# Mutating an antibody Fv against an ArnR1-like domain

The target was an ArnR1-like winged helix-turn-helix domain-containing protein from the Asgard group.

Target sequence: MLEKEKVIIDVLDIFVSARRGLAFSDIMFQLNDIYQSRGAMMEKSLLEDIMNDLTMQGHLNKFKVGTVDTWKITEEGEDYFYSM

Starting Fv, numbered sequentially along each chain: VH: DVQLQESGPSLVKPSQTLSLTCSVTGDSVSEGQWSWIRKFPGNRLEYMGYVQSDDDTGYNPSLKSRISITRDTSKNQYYLDLNSVTTEDTATYYCANRALRYWGQGTLVTVSA VL: DIVLTQSPATLSVTPGNSVSLSCRASQSVLLLLHWYQQKSHESPRLLIKYAKKLESGIPSRFSGSGSGTDFTLSINSVETEDFGMYFCQQSNSQPFTFGGGTKLEIK

Computed backbone of the complex, before any changes:
């Protein structure tokens, strides 16, 4: 069972570790790798909700690279991650 | 050291457009998210909206048909335009970064005939 | 919109005493609740980020607690410079919203 708050932590961890722009597929790939090894399934709709929430909160900055939606951690997103 | 400073008129007539400038030093307007907030008489604060990378914006739904937030990265400034003002728009206007950690000094704008 | 209800509206205190200010959210904002001080003729000043993280340069007599819907700002041994308005602000959902404020005044 994937708890939303724990998934938020893992998403932020991925972005903080990468320190560059990532596409939705990059995040989905990394989370699938983590959760399938634990016997869980990462739901696309849950990740979409989390990415949207973190963007609207100002924790991720969304932009385009060519035609591809891309996200990057903000200073506020780092602060949030380390406050959790 | 990040500093923000509002500038613009202190008096605007009803039905006109309120236009304000925020000048930023110590950080680049081209990165991050930059906000406008206003404080009404009686100490009520309202988050108005932001502008970010690729000139994406998010506006308070209460203002969405009247508000425009834009930026000029060459001048390191961003702007508020609020259309069709009424006396209800009288407030102190603040610019701030998205985290609301760094605030300008505020500028009182009175809307009066 | 997420409504933040601050209480009390006014809090009278003798310097040296301790106080607690309440902020209640209409729905969960997780840890995304922040506290500001605003003195007369000044801009808001960030005190506490993410419910309990004290901002750099803010005296340790300020502290925050809570999560979800119920949050508290505590001031241990109030000093004369602490009088003014206090606002909570949520960043969980757009639009960001502020509480109505608590006025801290000398008794």
């Amino acid at each position: 069972m994937l708890e939303k708050e724990k998934v938020i932590i893992d998403v932020l961890d991925i972005f903080v570790s990468a320190r560059r722009g990532l596409a939705f597929s990059d995040i989905m790939f990394q989370l699938n790798d983590i959760y399938q090894s634990r016997g869980a399934m990462m739901e696309k709709s849950l990740l979409e909700d989390i990415m949207n929430d973190l963007t609207m909160q100002g924790h991720l900055n969304k932009f385009k690279v060519g035609t591809v939606d891309t996200w990057k951690i903000t200073e506020e997103g780092e602060d949030y991650f380390y406050s959790m | 050291d990040v500093q923000l400073q509002e500038s613009g008129p202190s008096l605007v007539k009803p039905s006109q457009t309120l236009s304000l400038t925020c000048s930023v030093t110590g950080d680049s307007v081209s990165e991050g998210q930059w906000s406008w907030i206003r404080k009404f008489p009686g100490n009520r604060l309202e988050y108005m909206g932001y502008v970010q990378s690729d000139d994406d914006t998010g506006y308070n739904p209460s203002l969405k048909s009247r508000i425009s937030i834009t930026r000029d990265t060459s001048k390191n400034q961003y702007y508020l335009d609020l259309n069709s003002v009424t006396t209800e728009d009288t407030a102190t206007y603040y610019c701030a970064n998205r985290a609301l950690r760094y605030w300008g000094q505020g500028t009182l704008v009175t809307v009066s005939a | 919109d997420i409504v933040l209800t601050q209480s009390p509206a006014t809090l009278s205190v003798t310097p040296g005493n301790s106080v607690s200010l309440s902020c209640r959210a209409s729905q969960s904002v997780l840890l995304l609740l922040h506290w500001y001080q605003q003195k007369s003729h000044e801009s808001p000043r960030l005190l506490i980020k993410y419910a309990k993280k004290l901002e750099s340069g803010i005296p340790s007599r300020f502290s925050g607690s809570g999560s979800g819907t119920d949050f508290t700002l505590s001031i241990n041994s109030v000093e004369t410079e602490d009088f003014g308005m206090y606002f909570c602000q949520q960043s969980n959902s757009q639009p960001f919203t502020f509480g109505g404020g608590t006025k801290l005044e000398i008794k």

All structures and outcomes described here were predicted by a model, and none was measured experimentally.

## 1. VH R98S

The CDR-H3 mutation VH R98S outperformed the starting design in silico. The arginine had hydrogen-bonded to the backbone of target M56 and rested against G58, whereas the serine hydrogen-bonded to target E76. A short hydroxyl side chain apparently suited this carboxylate, and the design became the parent.

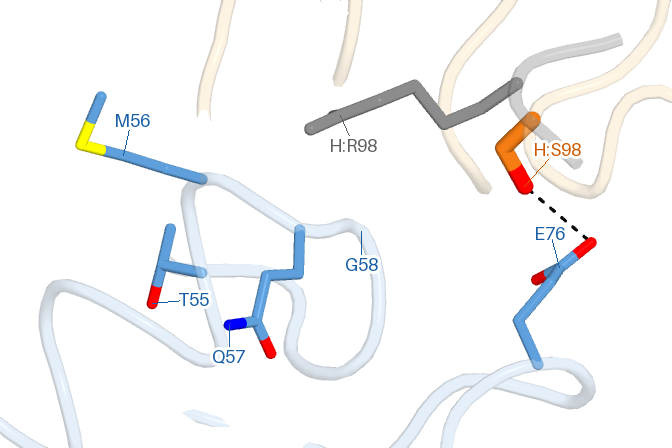
VH R98S near target M56, G58 and E76, with the old side chain gray, the new one orange and target residues blue. The close-ups each come from a single predicted structure, whose polar contacts are dashed; the discussion ignores those that don't recur across predictions.

## 2. VL Y50E

With VL Y50E in CDR-L2, the modelled interaction became weaker. The tyrosine had hydrogen-bonded to target H59 and the E76 backbone while lying across helical residues D79, Y80 and S83. Glutamate kept only the H59 bond, and the pose shifted. Losing the ring's broad surface, and adding negative charge to an acidic patch, probably both mattered. The parent was kept.

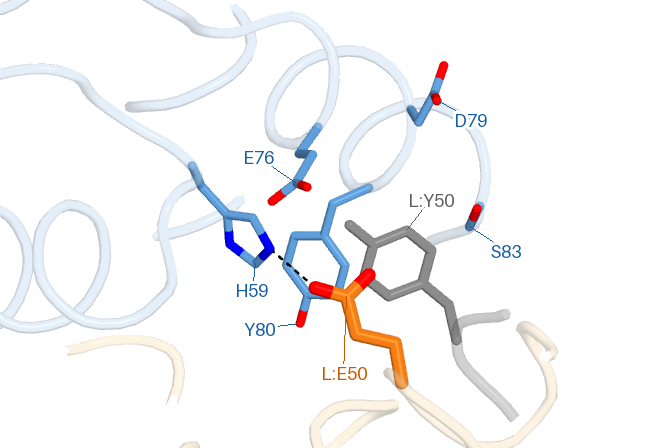
VL Y50E beside target H59, E76, D79, Y80 and S83.

## 3. VL K53M

VL K53M, also in CDR-L2, performed about as well as the parent in silico. The lysine had only grazed target D79, while methionine lay against D79 and S83, and framework residue VL K49 formed a salt bridge with D79. VH D54, however, lost contact with target F63. These changes may have cancelled out, and the mutation was not adopted.

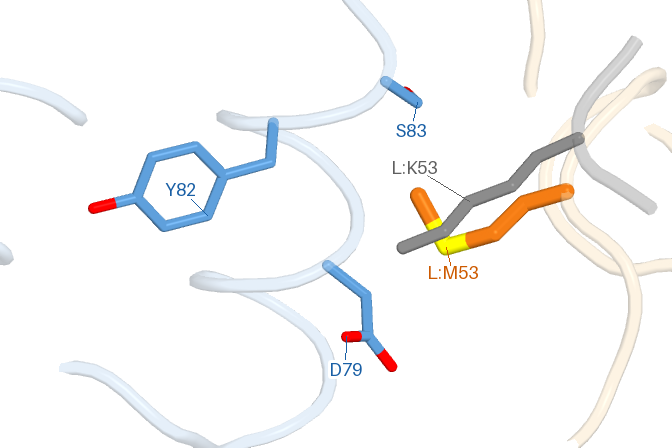
VL K53M near target D79, Y82 and S83.

## 4. VH Q33R and VH S98K

Combining VH Q33R in CDR-H1 with VH S98K in CDR-H3 was expected to hurt badly. VH Q33 had brushed target T55, M56 and G58, but arginine found no stable partner. Lysine gave up the serine's bond to target E76 and scarcely reached E75 and E76, despite their opposite charge. The pose moved, perhaps to accommodate the longer side chains, and both mutations were dropped.

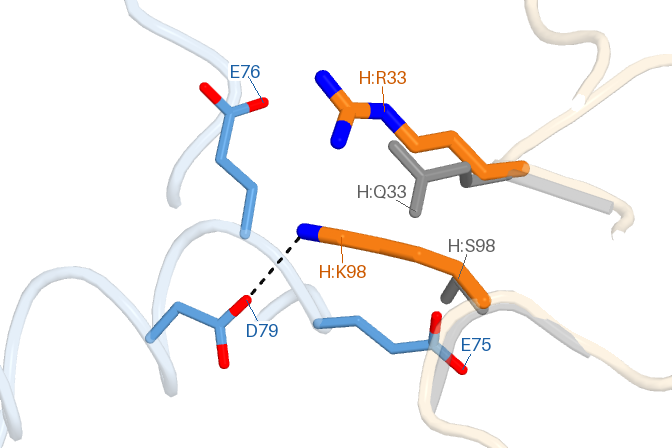
VH Q33R and S98K near target E75, E76 and D79, with the old binder superposed on the new pose.

## 5. VH A99M

VH A99M, in CDR-H3, underperformed in silico and was discarded. Both side chains touched target E76, but only with alanine did the binder's backbone also hydrogen-bond to it. The bulkier methionine may have held the loop away from the carboxylate.

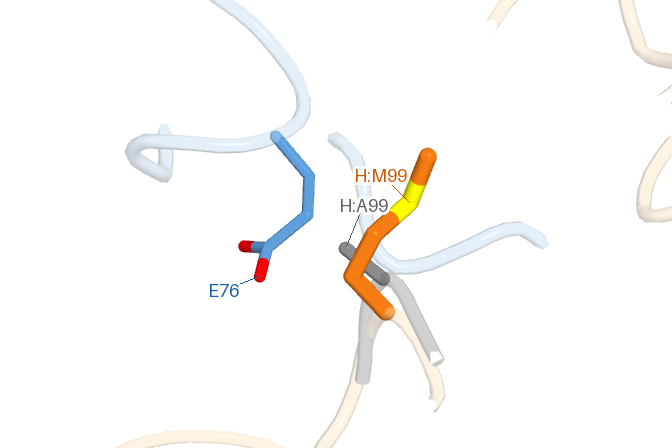
VH A99M next to target E76.

## 6. VH Q52N and VL K53M

Pairing VH Q52N in CDR-H2 with VL K53M left the modelled interaction essentially unchanged. The glutamine's faint contact with target T55 and N61 disappeared with the shorter asparagine, and methionine again settled against target D79 and S83. Since VL K53M had been neutral alone, VH Q52 seemed to contribute little. The parent stayed.

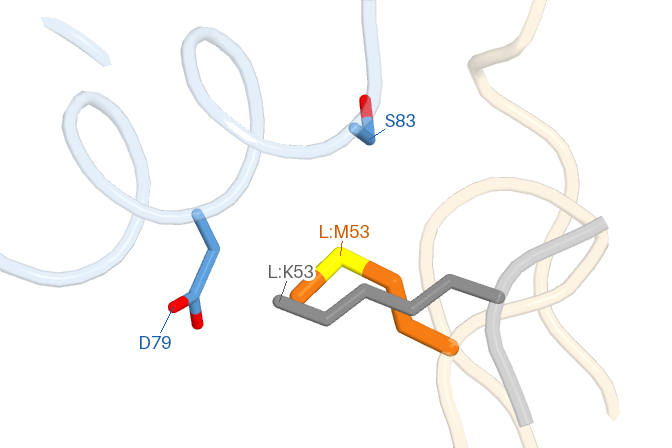
VL K53M against target D79 and S83.

## 7. VH S98H and VH R101Q

The CDR-H3 mutations VH S98H and VH R101Q were together expected to hurt. Histidine leaned on target G58 instead of bonding to E76. Glutamine lost the arginine's marginal contact with target D79 and removed a positive charge near the acidic helix. Either change could have been responsible, and neither was kept.

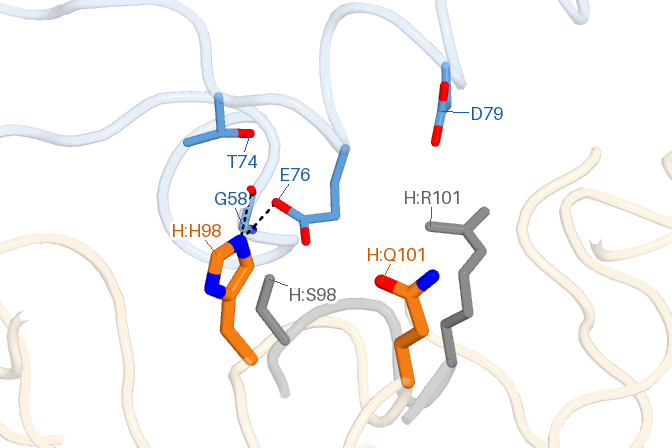
VH S98H and R101Q near target G58, T74, E76 and D79.

## 8. VH R101K and VL Y50R

A design carrying VH R101K and VL Y50R underperformed severely in silico. The lysine made no lasting contact where arginine had skimmed target D79. VL R50 formed salt bridges with target E76 and D79 and still touched Y80, but lacked the tyrosine's hydrogen bonds to H59 and the E76 backbone. VH D54 also came close to the like-charged target D69. The new ion pairs evidently did not compensate, and the design was set aside.

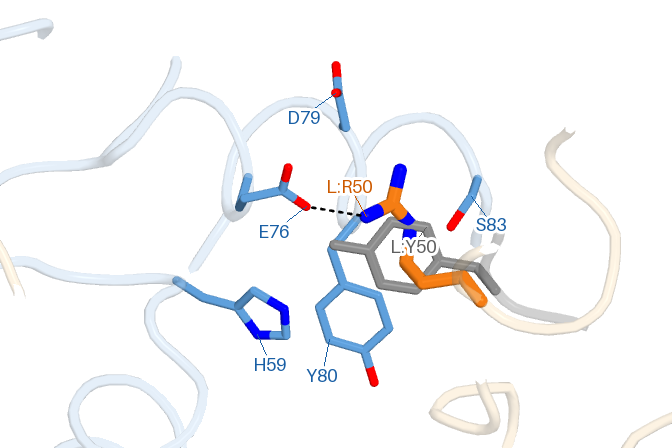
VL Y50R among target H59, E76, D79, Y80 and S83.

## 9. VH S98R and VL F96T

When the reversion VH S98R was joined by VL F96T in CDR-L3, the modelled interaction became much weaker. Arginine returned to the target M56 backbone at the expense of the E76 bond, and threonine lost the phenylalanine's contact with target Q57. Arginine had already been the poorer choice in design 1, and removing the aromatic ring probably added to the cost. Neither mutation was retained.

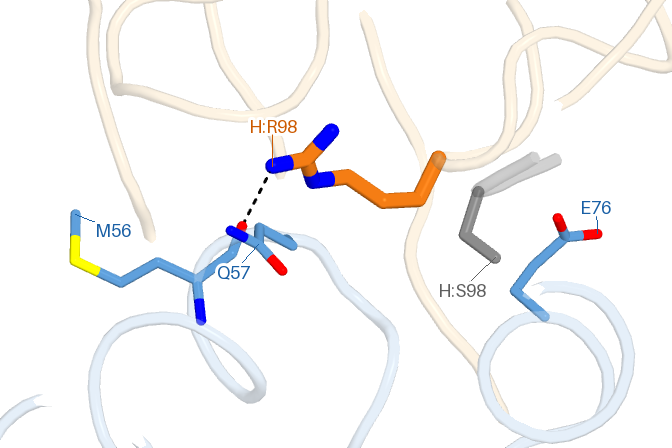
VH S98R near target M56, Q57 and E76.

## 10. VH S53T and VL K53Y

VH S53T in CDR-H2, made with VL K53Y, underperformed the parent in silico. Threonine pressed against target strand residues K62 and F63, where serine had only brushed N61 and K62. Tyrosine exchanged the lysine's slight contact with target D79 for packing and a backbone hydrogen bond at S83. VL L32 lost target H59, but the contacts did not clearly explain the decline. The parent was unchanged.

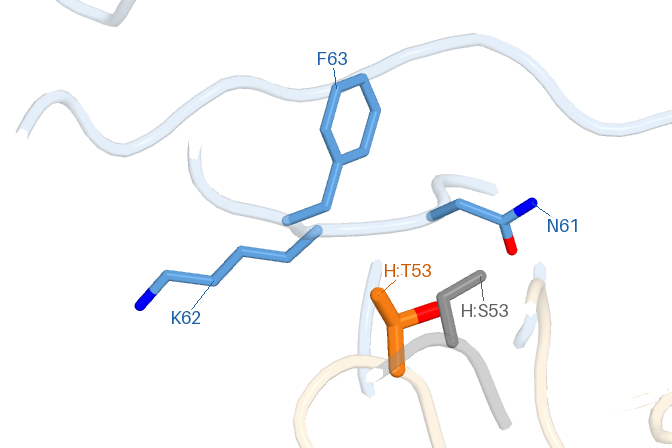
VH S53T beside target N61, K62 and F63.

## 11. VH S98Q and VL L32D

The pair VH S98Q and VL L32D, the latter in CDR-L1, was expected to hurt greatly and was dropped. The complex could not be modelled reliably, so the new contacts were unknown. In the parent, VH S98 bonded to target E76 and VL L32 nestled against Q57, H59 and Y80. Burying a carboxylate in the leucine's place was a plausible cause, though it was not tested alone.

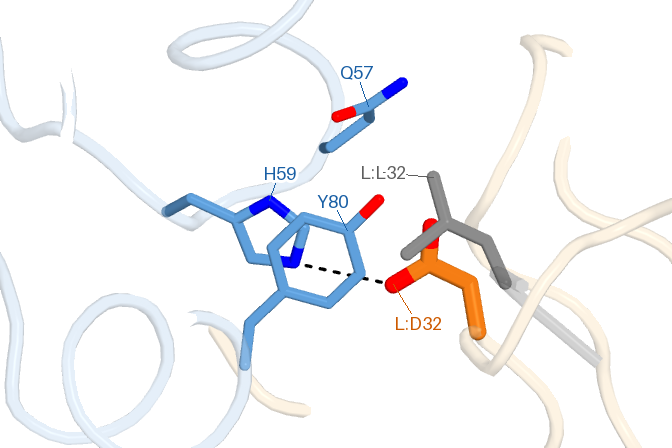
VL L32D with target Q57, H59 and Y80.

## 12. VL L31V and VL Y50L

VL L31V in CDR-L1, together with VL Y50L, greatly weakened the modelled interaction. Valine touched target Y80 instead of M84. Leucine at VL 50 preserved packing with target D79 and Y80 but lost S83 and the tyrosine's hydrogen bonds. Glutamate, arginine and leucine had each now failed to reproduce the tyrosine's mix of flat surface and polar contact, although only glutamate had been tested alone. The parent was retained.

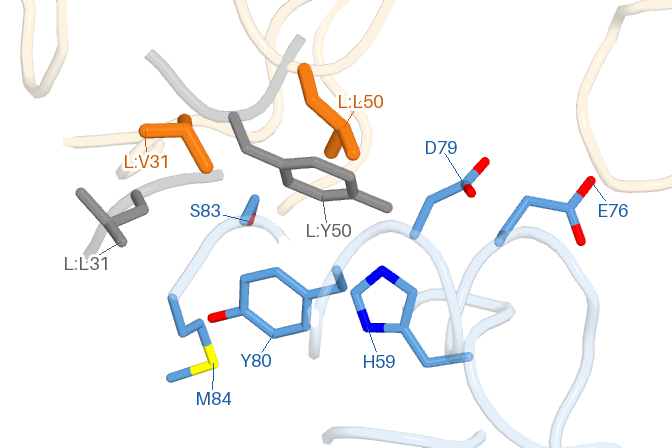
VL Y50L and L31V near target H59, D79, Y80 and M84.

## 13. VH S98N and VL F96V

VH S98N with VL F96V underperformed in silico. Asparagine, although polar, merely skirted target G58 and E76 without forming the serine's bond. Valine, like threonine before it, appeared too short to reach target Q57. VH D54 also lost its hold on target F63 and K64, and the design was not carried forward.

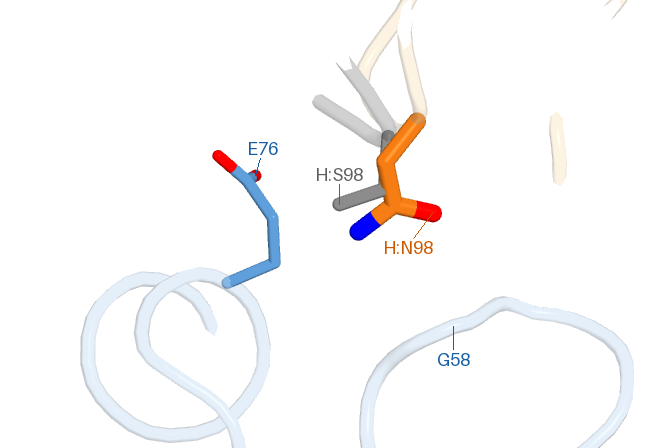
VH S98N near target G58 and E76.

## 14. VH D54E and VL S91I

VH D54E in CDR-H2 and VL S91I in CDR-L3 together strengthened the modelled interaction. Glutamate stayed against target F63 but lost the aspartate's bond to the K64 backbone, while isoleucine lightly touched target H59 as well as Q57. Elsewhere, VH Q33 bonded to the target M56 backbone and VL K49 paired with D79, although VL L32 lost Q57 and H59. The gain may have come from this wider rearrangement and could not be assigned to either mutation. This design became the parent.

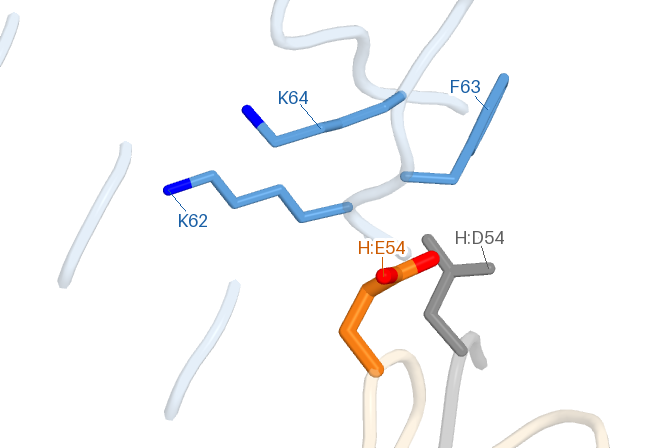
VH D54E beside target K62, F63 and K64.

## 15. VH R101K and VL L32Q

Introducing VH R101K and VL L32Q was expected to hurt substantially. In this parent, VH R101 formed salt bridges with target E75 and D79, and lysine kept neither, suggesting that arginine's reach and forked end mattered beyond its charge. Glutamine still touched target Y80, but put a polar amide in the leucine's place. Both mutations were discarded.

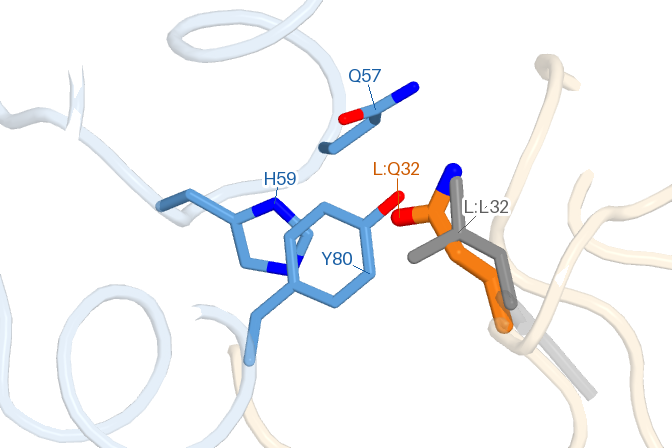
VL L32Q near target Q57, H59 and Y80.

## 16. VH S98R and VL I91S

The double reversion VH S98R and VL I91S underperformed the parent by a wide margin in silico. Arginine again bonded to the target M56 backbone rather than E76, and VH Q33 lost its own bond there, possibly through competition. Serine at VL 91 only grazed target Q57, no longer reaching H59. The result agreed with design 1 but did not isolate the isoleucine's contribution. The parent stood.

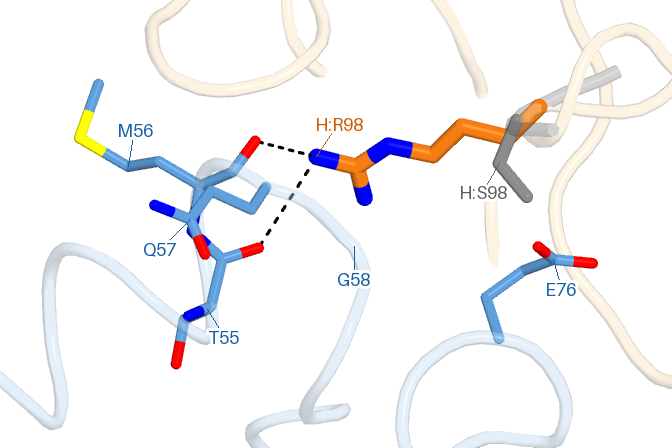
VH S98R near target M56, G58 and E76.

## 17. VH S53N and VL K53M

VH S53N combined with VL K53M was expected to help. Asparagine lay against target N61, replacing the serine's hydrogen bond, and methionine traded a salt bridge with target D79 for packing against D79 and S83. Closer surface fit may have outweighed the lost polar bonds. The methionine had been neutral earlier, but in a different parent, so the credit remained uncertain. Both mutations passed into the new parent.

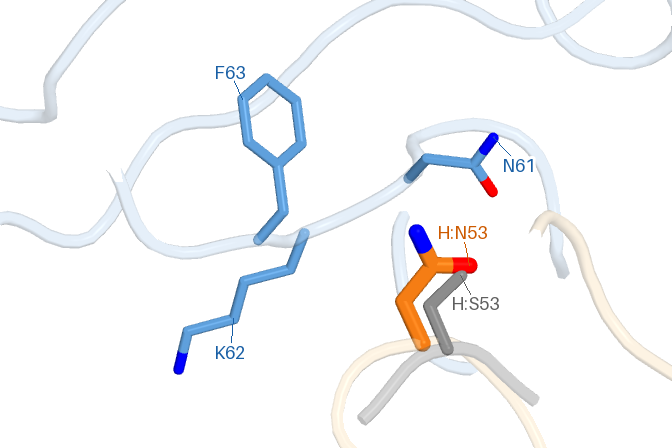
VH S53N beside target N61, K62 and F63.

## 18. VL L30I and VL L32A

The modelled interaction weakened with the CDR-L1 mutations VL L30I and VL L32A. Isoleucine made firmer contact with target E5, and alanine still touched Y80, though with less nonpolar surface than leucine. VH N53 and E54 lost their contacts with target N61 and F63, hinting that the Fv sat differently. Neither mutation was adopted.

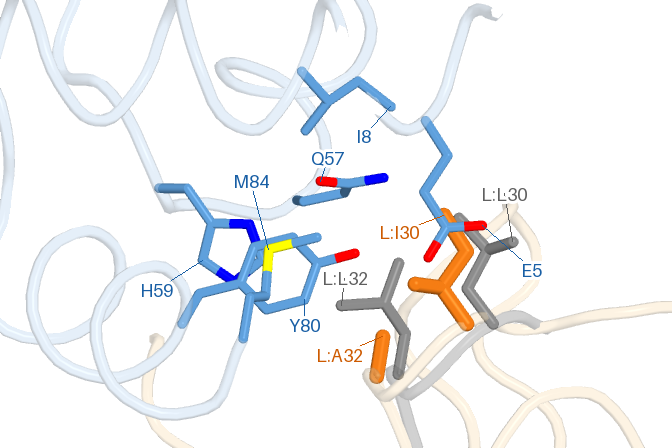
VL L30I and L32A near target E5, H59, Y80 and M84.

## What the predictions favored

Design 17 was the best overall. It carried VH S53N, D54E and R98S with VL K53M and S91I, far outperformed the starting Fv in silico, and had a confidently predicted interface.

Final sequence: VH: DVQLQESGPSLVKPSQTLSLTCSVTGDSVSEGQWSWIRKFPGNRLEYMGYVQNEDDTGYNPSLKSRISITRDTSKNQYYLDLNSVTTEDTATYYCANSALRYWGQGTLVTVSA VL: DIVLTQSPATLSVTPGNSVSLSCRASQSVLLLLHWYQQKSHESPRLLIKYAKMLESGIPSRFSGSGSGTDFTLSINSVETEDFGMYFCQQINSQPFTFGGGTKLEIK

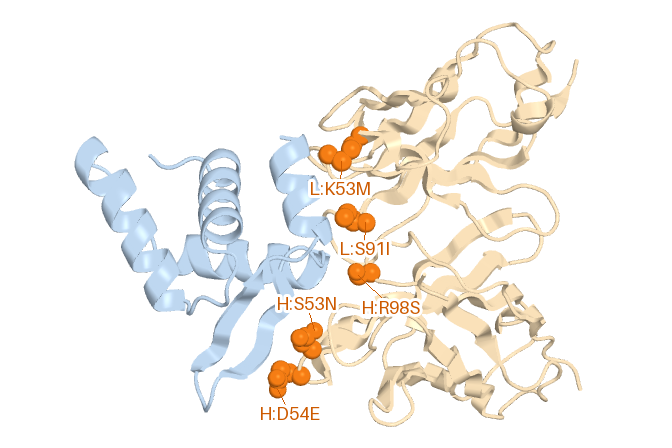
The final complex, with the target pale blue, the binder pale orange and side chains differing from the start as orange spheres.

The predictions favored a binder fitted closely to the target's acidic helix. Small residues suited target E76, with a hydrogen-bonding serine at VH 98 and alanine at VH 99. VH R101 and VL K49 supplied positive partners for target E75 and D79. Tyrosine at VL 50 spanned the helix and target H59, while the nonpolar VL L31, L32 and M53 covered target M84, Y80 and S83.

Around target M56 and Q57, the favored design placed aromatic rings at VH 50 and VL 96 and made hydrogen bonds through VH Q33 and the VL N92 backbone. VH N53 and E54 lay along the target strand at N61 and F63.

The predictions disfavored larger residues at VH 98 or 99 and replacement of VL Y50. Designs that replaced VH R101, VL L32 or VL F96 also underperformed, although those mutations were only tested in pairs. Adding positive charge near the acidic helix was not enough in the models when the existing packing and hydrogen bonds were lost.